# Mutating a nanobody against a peptidoglycan binding-like domain

The target is a peptidoglycan binding-like domain-containing protein from Nostocales.

Target sequence: MSANVQTSQSLPTLQSGNTGEAVRYLQRILNCLSYGPVATDANFGPQTETAVKNFQSNYPPLAVDGVVGSQTWWQIVRVFADSSFCNNSAK

Starting nanobody, numbered sequentially along the chain: QVKLEESGGGSVQAGGSLRLSCAASGHIDGFTFMGWFRQVPGKEREGVARINTAFGGTWYADSVRDRFTISQDNAKNTVYLQMNSLKLEDTAIYYCTLEEYDPRGGRRTGEVWGQGTQVTVSS

A model of the two together, with the target as the first chain:
């Protein structure tokens, strides 16, 4: 079986109409960061788009466009790593 | 600097209800998330509920989902935790928390904890 190859590729860009497990992952993170609740159905719909725009609004360097590109992903991951509620790695 | 004032704890029989309050005071330059952790003495703290005070988004631990409701009164910088259908396992010290974020850089700039409020559920 193929090895787990590390590459320089970024996370996939996600936006309205996209589907798949990357969308479900985004939805779970948005819920945990208290930008939900959105359905964790792996379908990037209006609820998910609104949650993304609300997130982007709180982080002004980001465009508020509902598109999860590399800059939005980077900010989401950073905020997720800092969250005591999401990280659940209590002391 | 931000301070938290907690109230609403106490004793109740299983199946009963309590409401916790947490009022924030002081200067806030960014946006905040408020919520509760709880801790049984000798065990690790666990997150209970959280609200995005800007947009009203919420989060609940699975153990309290559908029994607890977090809400806010933004005019008073106050959040409430309505705890219904209380169980013996809900007995803990409940700590209000506030996370403050810098809107320009997106980093957490502060985390404040209340003094804790005892909740005791008896059979």
């Amino acid at each position: 079986m193929s090895a787990n190859v590390q590459t320089s590729q970024s996370l996939p860009t996600l936006q309205s109409g996209n589907t798949g497990e990357a969308v479900r992952y985004l939805q779970r993170i948005l819920n945990c960061l208290s930008y939900g609740p959105v359905a964790t159905d792996a379908n990037f719909g209006p609820q998910t788009e609104t949650a993304v725009k609300n997130f982007q609004s709180n982080y002004p360097p980001l465009a508020v466009d509902g598109v999860v590109g590399s800059q939005t992903w980077w900010q989401i991951v950073r905020v997720f790593a800092d969250s005591s509620f999401c990280n659940n790695s209590a002391k | 600097q931000v301070k938290l004032e907690e109230s609403g704890g106490g004793s109740v029989q299983a199946g009963g209800s309590l409401r916790l309050s947490c009022a924030a005071s002081g200067h806030i330059d960014g946006f905040t998330f408020m919520g509760w952790f709880r801790q049984v003495p000798g065990k690790e703290r666990e997150g209970v509920a959280r609200i995005n005070t800007a947009f009203g988004g919420t989060w609940y631990a699975d153990s309290v989902r559908d029994r607890f409701t977090i809400s806010q009164d933004n005019a008073k910088n106050t959040v409430y935790l309505q705890m219904n259908s209380l169980k013996l396992e809900d007995t803990a010290i409940y700590y209000c928390t506030l996370e403050e974020y810098d809107p320009r850089g997106g980093r957490r700039t502060g985390e404040v904890w209340g003094q804790g409020t005892q909740v005791t559920v008896s059979s």

Every structure and binding effect described here is a computer prediction, not a measurement.

## Round 1: G57D

G57D is predicted to destabilize the complex severely. Gly57, in the nanobody's CDR2, only grazes a target loop at Ser34 and Gly36, and with aspartate in its place the model cannot position the nanobody reliably. Glycine has no side chain and can adopt backbone angles that strain other residues, so the likely problem is crowding or a distorted CDR2. The starting design remains the baseline, the best design so far and the one on which the next mutation is made.

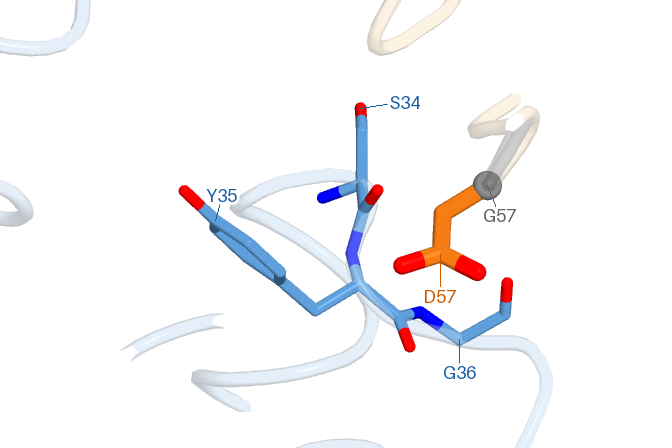
G57D laid onto the earlier design's pose, with the old residue in gray, the new side chain in orange and target residues Ser34, Tyr35 and Gly36 in blue. In every panel, a dashed line is a polar contact in that particular model; the text counts only contacts that most of the models share.

## Round 2: T109S

With T109S, the design ranks about level with the baseline. The mutation removes a methyl group from a CDR3 position where neither threonine nor serine holds a lasting contact with the target.

Elsewhere, the nanobody's Phe55 picks up packing against target Ser57, while its Phe37 and Glu111 lose their contacts with target Ser84. These shifts either cancel or matter little, and the mutation is not kept.

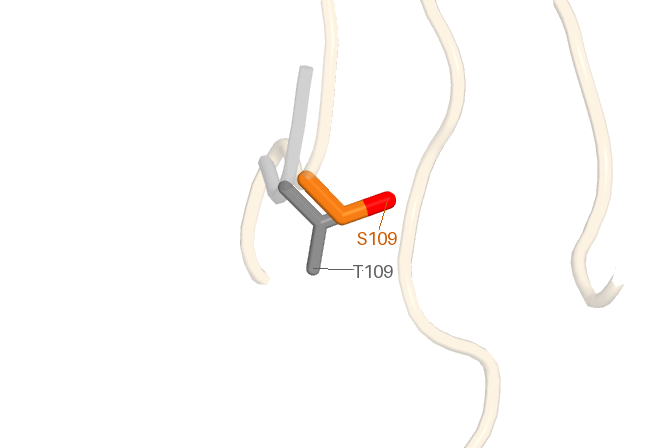
T109S in close-up, with no target residue near enough to be drawn.

## Round 3: F55W

The modelled interaction gets weaker with F55W. Phe55 in CDR2 rests against the target's Tyr35 and against Asn54 and Asn58, which lie a turn apart on a helix. The tryptophan variant has no dependable bound structure, so its contacts cannot be read. Its larger double ring may be hard to accommodate against this mostly polar surface. The baseline is unchanged.

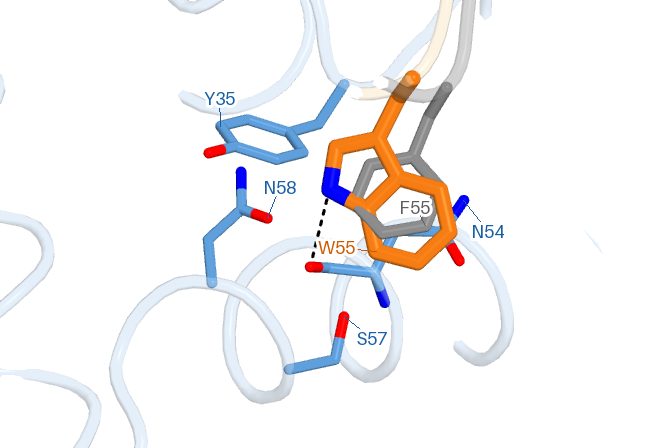
F55W beside target residues Tyr35, Asn54, Ser57 and Asn58.

## Round 4: F55Q

F55Q brings a predicted gain. Where phenylalanine could only pack, the nanobody's Gln55 hydrogen-bonds to the backbone of target Asn54 and to target Ser57 and Asn58. It still packs against Asn54, although the contact with the target's Tyr35 goes.

Glutamine ends in an amide that can both donate and accept hydrogen bonds, which suits a helix face lined with asparagine and serine. The gain probably comes from giving partners to polar groups that the ring merely covered. The F55Q design becomes the baseline.

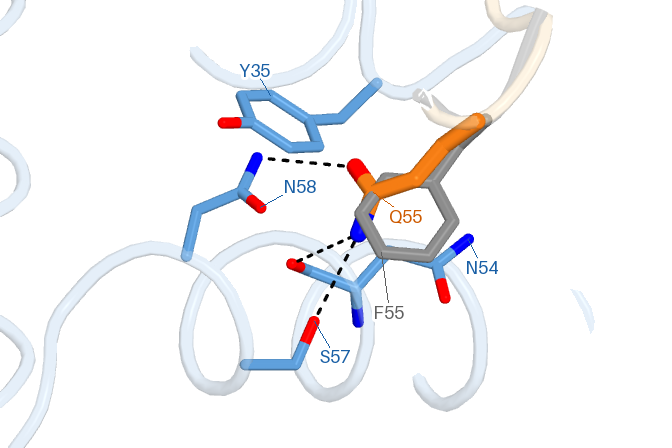
F55Q beside target residues Tyr35, Asn54, Ser57 and Asn58.

## Round 5: G57Q

A large predicted loss follows from G57Q. The nanobody's Gly57 lightly brushes target Ser34 and Gly36, and replacing it again leaves the model without a reliable binding arrangement. Glutamine is neutral, so the negative charge of aspartate cannot be the whole explanation for this position. A need for minimal size or for glycine's backbone freedom fits both results. Gly57 stays.

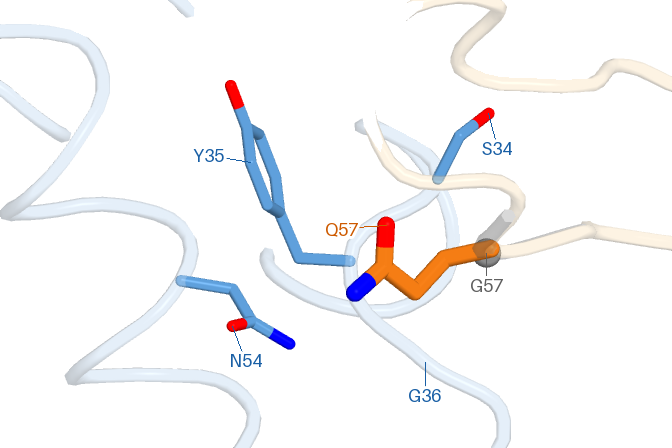
G57Q with target residues Ser34, Tyr35, Gly36 and Asn54.

## Round 6: R50D

The R50D variant ranks far lower than the baseline. Arg50 in CDR2 hydrogen-bonds to the backbone of target Cys32 and Leu33 and to Ser34, and it packs against target Phe85. With aspartate, no convincing complex emerges.

This part of the target is where a helix gives way to a loop. Such places often expose backbone carbonyls, which suit a positively charged hydrogen-bond donor. Aspartate is short, negative and unable to donate, so it plausibly lacks both the reach and the chemistry. The mutation is dropped.

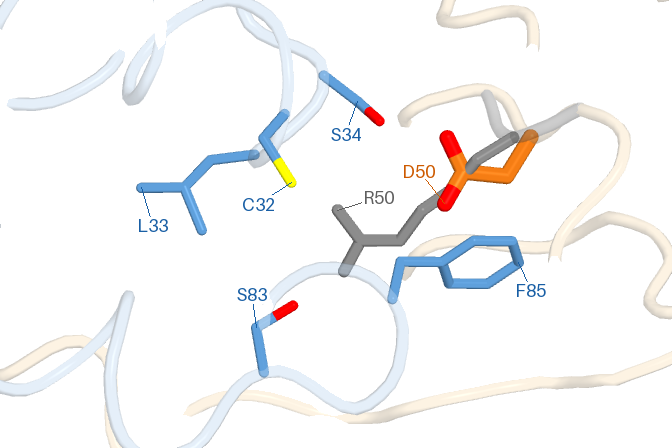
R50D laid onto the earlier design's pose, near target residues Cys32, Leu33, Ser34, Ser83 and Phe85.

## Round 7: R108E

R108E is predicted to stabilize the complex. In the baseline, Arg108 of CDR3 hydrogen-bonds to the backbone of target Asp82 and to target Ser84, whereas Glu108 has no persistent partner on the target. The nanobody also loses the hydrogen bonds from its Arg50 to the target's Cys32 backbone and from its Glu111 to the target's Ser84.

The contacts do not explain this gain. Reversing a charge in an arginine-rich CDR3 might alter the loop's shape or its longer-range electrostatics, but that is conjecture. The baseline now carries F55Q+R108E.

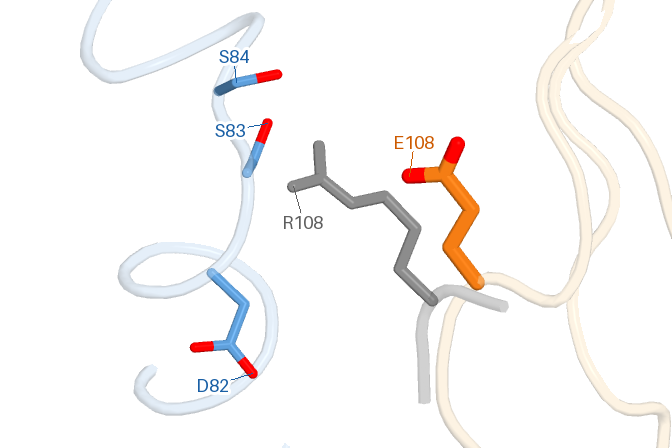
R108E near target residues Asp82, Ser83 and Ser84.

## Round 8: Q55F

Q55F, which restores the starting residue, makes the modelled interaction much weaker. Phenylalanine packs against target Asn54, Ser57 and Asn58, but it cannot reproduce glutamine's hydrogen bonds to them. The nanobody's Asn52 also loses its hydrogen bond to the backbone of target Ser34.

A reversal tests whether an earlier mutation still matters after the design has changed. Here it does, which supports the inference that this helix rewards hydrogen bonding over simple coverage. Gln55 is retained.

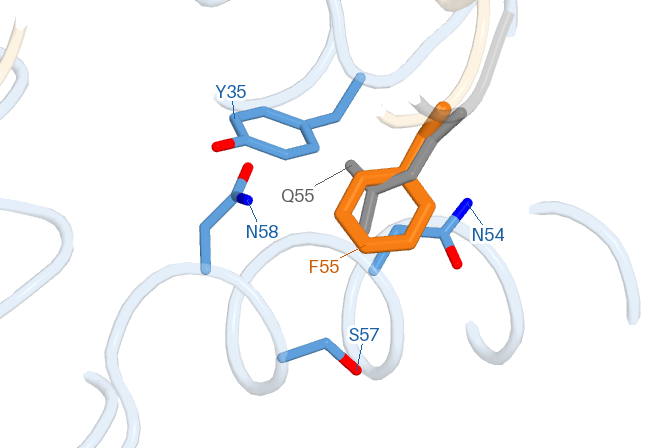
Q55F beside target residues Tyr35, Asn54, Ser57 and Asn58.

## Round 9: R50Y

For R50Y, the predicted loss is large. In the current baseline, the nanobody's Arg50 hydrogen-bonds to target Ser34 and lies against target Phe85. The tyrosine variant cannot be placed on the target with confidence.

Tyrosine offers a ring and a hydroxyl that could in principle serve both partners, but it is rigid and uncharged. Together with the aspartate result, this suggests that the site depends on arginine's flexible reach, its positive charge or both. The baseline keeps Arg50.

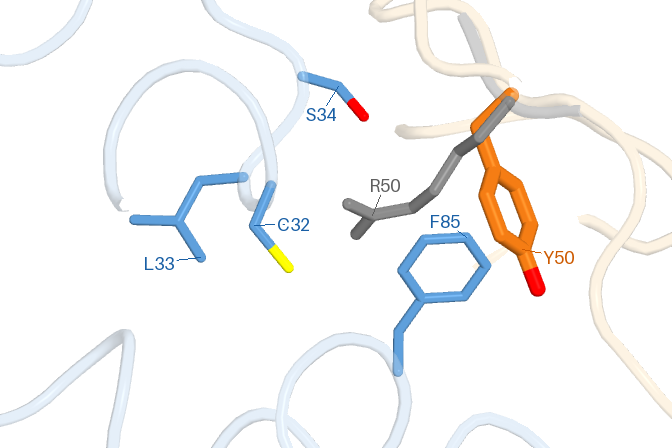
R50Y laid onto the earlier design's pose, near target residues Cys32, Leu33, Ser34 and Phe85.

## Round 10: G57T

G57T ranks far below the baseline. The nanobody's Gly57 skims target Ser34, Tyr35 and Gly36, and threonine leaves the binding arrangement uncertain. Charged, long and compact side chains have now all fared badly here. Glycine probably lets CDR2 lie close against the target loop, a reminder that a residue can be important while making almost no contact. The mutation is discarded.

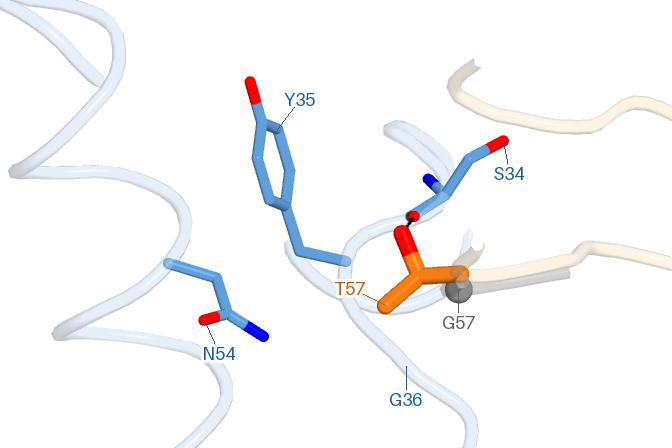
G57T with target residues Ser34, Tyr35, Gly36 and Asn54.

## Round 11: F31I

F31I is predicted to destabilize the complex. Phe31 in CDR1 packs against target Asn58 and Tyr59, while isoleucine reaches only Asn58. The nanobody gains a hydrogen bond from Arg50 to the target's Cys32 backbone and packing from Tyr101 onto the target's Val79, but these do not compensate. A flat ring may fit this end of the target helix better than a branched aliphatic chain. The baseline stands.

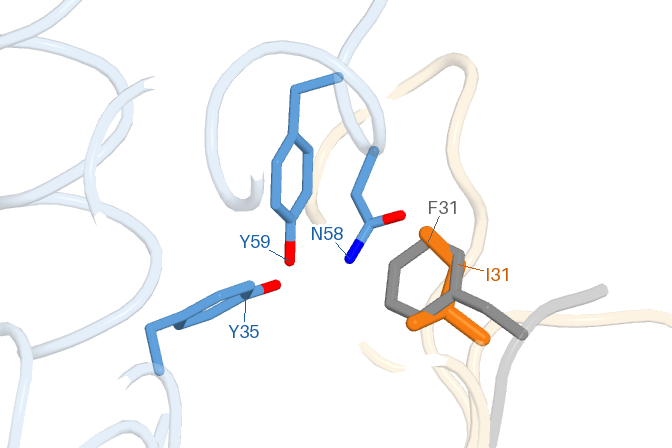
F31I near target residues Tyr35, Asn58 and Tyr59.

## Round 12: F31L

With F31L, the modelled interaction weakens. Leucine keeps phenylalanine's packing partners, target Asn58 and Tyr59. The nanobody even recovers hydrogen bonds from Arg50 to the target's Cys32 backbone and from Glu111 to the target's Ser84.

The contacts alone therefore do not account for the loss, and merely reaching target Tyr59 is not enough. Since both leucine and isoleucine fall short, the breadth or aromatic character of the ring is the likelier requirement. Phe31 stays.

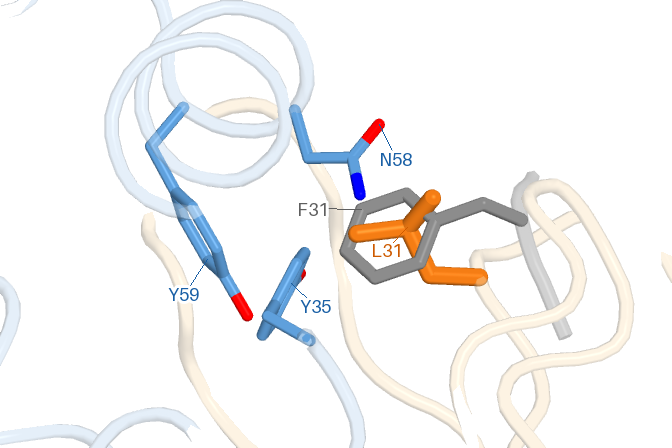
F31L near target residues Tyr35, Asn58 and Tyr59.

## Round 13: F33I

The F33I design ranks lower. Phe33 in CDR1 lies against target Ser34 and Tyr35, and isoleucine trades these for target Leu33. The nanobody's Tyr101 gains packing on target Val79, but CDR2 loses hydrogen bonds: Arg50 to target Ser34, Asn52 to the Ser34 backbone, and Gln55 to the target's Asn54 backbone.

Losses spread across neighbouring residues suggest that the ring helps seat the target loop so that CDR2 can meet its partners. The mutation is not carried forward.

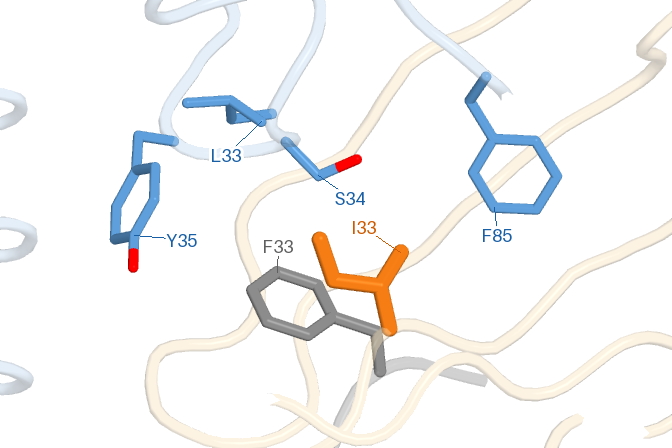
F33I with target residues Leu33, Ser34, Tyr35 and Phe85.

## Round 14: R50Q

R50Q is predicted to destabilize the complex strongly. Like arginine, the nanobody's Gln50 hydrogen-bonds to target Ser34 and packs against Phe85, and it adds a bond to the target's Cys32 backbone. The nanobody's Phe37 and Glu99 also gain contacts with target Ser84, while the backbone-to-backbone hydrogen bond between its Thr58 and target Gly36 disappears.

That lost bond may signal a shift in CDR2, but the contacts explain little of so large a drop. Aspartate, tyrosine and glutamine all lack arginine's positively charged guanidinium tip, making it the most plausible shared cause. Arg50 remains in the baseline.

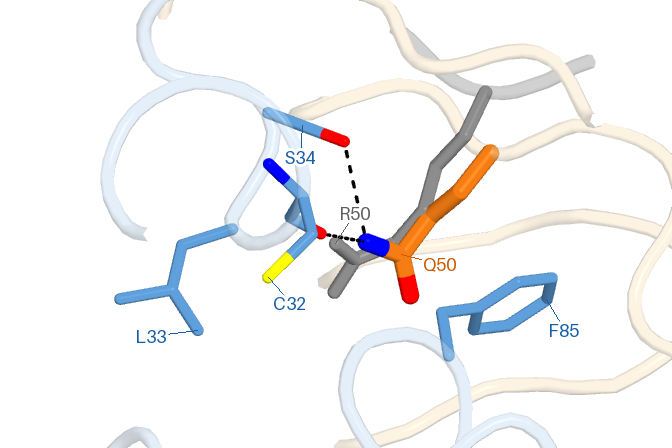
R50Q near target residues Cys32, Leu33, Ser34 and Phe85.

## Round 15: G106T

G106T gives a predicted loss. Gly106 in CDR3 makes only glancing contact with target Tyr59, and threonine makes equally faint contact with target Arg78. Such marginal contacts say little about the cause. Threonine branches next to the backbone and may restrict a loop shape that glycine permits. The baseline does not change.

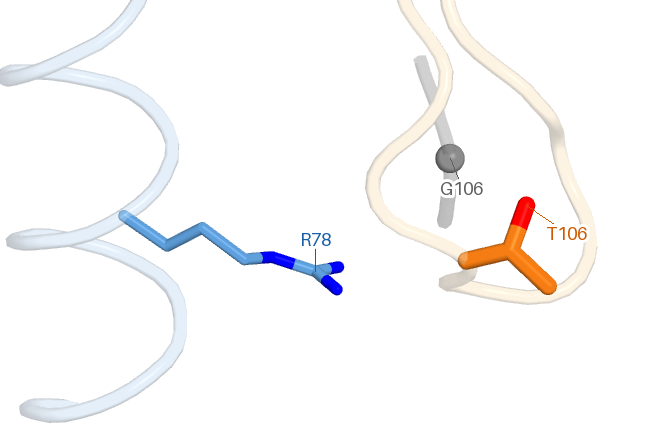
G106T near target residue Arg78.

## Round 16: P103L

The modelled interaction is weaker with P103L. At this CDR3 position, proline and leucine both just brush target Asn58 and Pro60, so the larger side chain finds no new packing. The nanobody's Glu111 regains its hydrogen bond to target Ser84, which does not account for a loss. Proline's ring may help by holding the loop in shape, and Pro103 is kept.

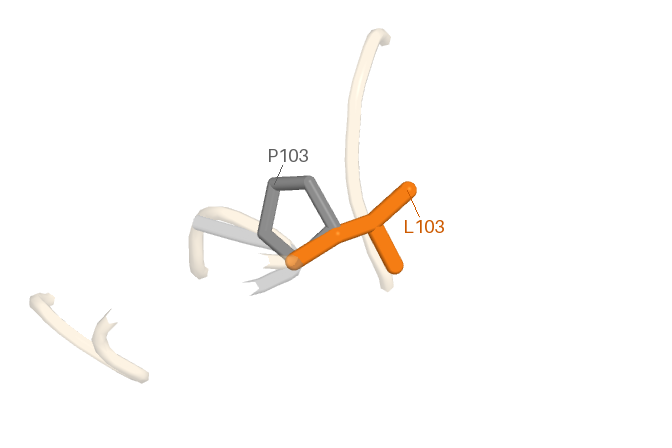
P103L in close-up, with no target residue within drawing range.

## Round 17: Q55G

Q55G leads to a large predicted loss. Without a side chain, the nanobody's position 55 gives up its hold on target Asn54, Ser57 and Asn58, and its Asn52 no longer bonds to the target's Ser34 backbone. Hydrogen bonds return from nanobody Arg50 to the target's Cys32 backbone and from nanobody Glu111 to target Ser84, without rescuing the design.

Glutamine's advantage over the aromatic residues is thus unlikely to come just from being smaller. Its amide appears to do useful work, and Gln55 stays.

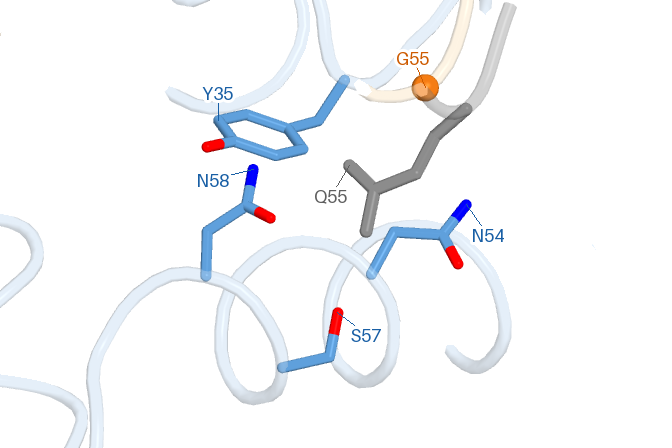
Q55G beside target residues Tyr35, Asn54, Ser57 and Asn58.

## Round 18: W59S

W59S ranks far higher than the baseline. Trp59 in CDR2, which in the starting design also touched target Asn31 and Cys32, now packs only against target Phe85. Serine keeps that contact, packs against Cys32, and hydrogen-bonds to the target backbone at Asn31, Cys32 and Ser34, as well as to the Ser34 side chain. The nanobody's framework residue Phe37 also regains packing on target Ser84.

A small hydroxyl can probably nestle into the end of this target helix and satisfy backbone groups that the bulky indole leaves unpaired. The mutation joins the baseline.

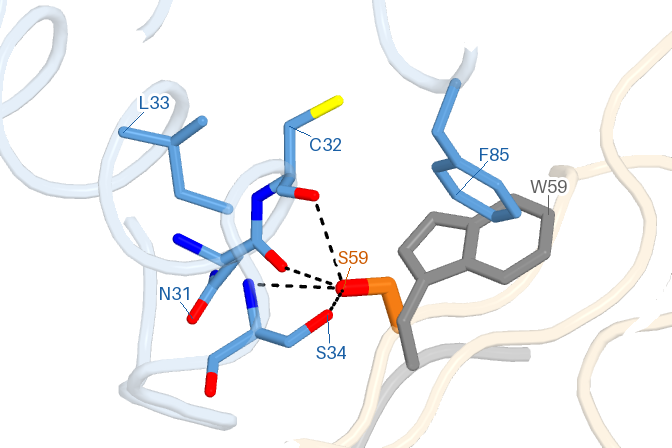
W59S with target residues Asn31, Cys32, Leu33, Ser34 and Phe85.

## The resulting design

The best design carries F55Q+W59S+R108E. It ranks far higher than the starting nanobody, and its interface is modelled with confidence.

Final sequence: QVKLEESGGGSVQAGGSLRLSCAASGHIDGFTFMGWFRQVPGKEREGVARINTAQGGTSYADSVRDRFTISQDNAKNTVYLQMNSLKLEDTAIYYCTLEEYDPRGGRETGEVWGQGTQVTVSS

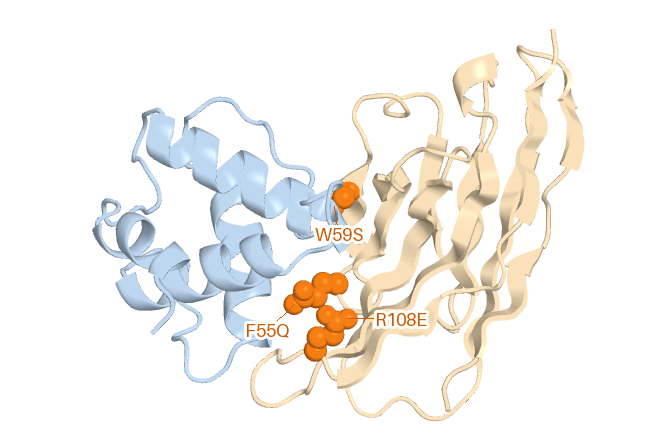
The whole final complex, with the target in pale blue, the nanobody in pale orange and the side chains that differ from the start as orange spheres.

## What this target wants from a binder

The predictions favor a polar CDR2 supported by aromatic neighbours. At the target's helix-to-loop junction, from Asn31 to Gly36, they favor a small hydroxyl at nanobody position 59 and arginine at 50, with Asn52 and Thr58 bonding to the target backbone. Against the target helix bearing Asn54, Ser57 and Asn58, they favor glutamine's amide at nanobody position 55.

Around these hydrogen bonds, the nanobody's Phe31 packs on target Asn58 and its Phe33 on target Ser34 and Tyr35, and both rings rank above the aliphatic replacements tried. Its Phe37, never mutated, covers target Ser84 and Phe85. CDR3 has no steady contact in the final model, yet glutamate is preferred to arginine at 108, for reasons that remain unclear.

In the nanobody, the predictions argue against adding a side chain at Gly57, replacing Arg50, placing a ring or glycine at 55, keeping a bulky tryptophan at 59, or disturbing Pro103 and Gly106. They also caution against judging a mutation by added contacts alone, since several variants gain contacts and still rank lower.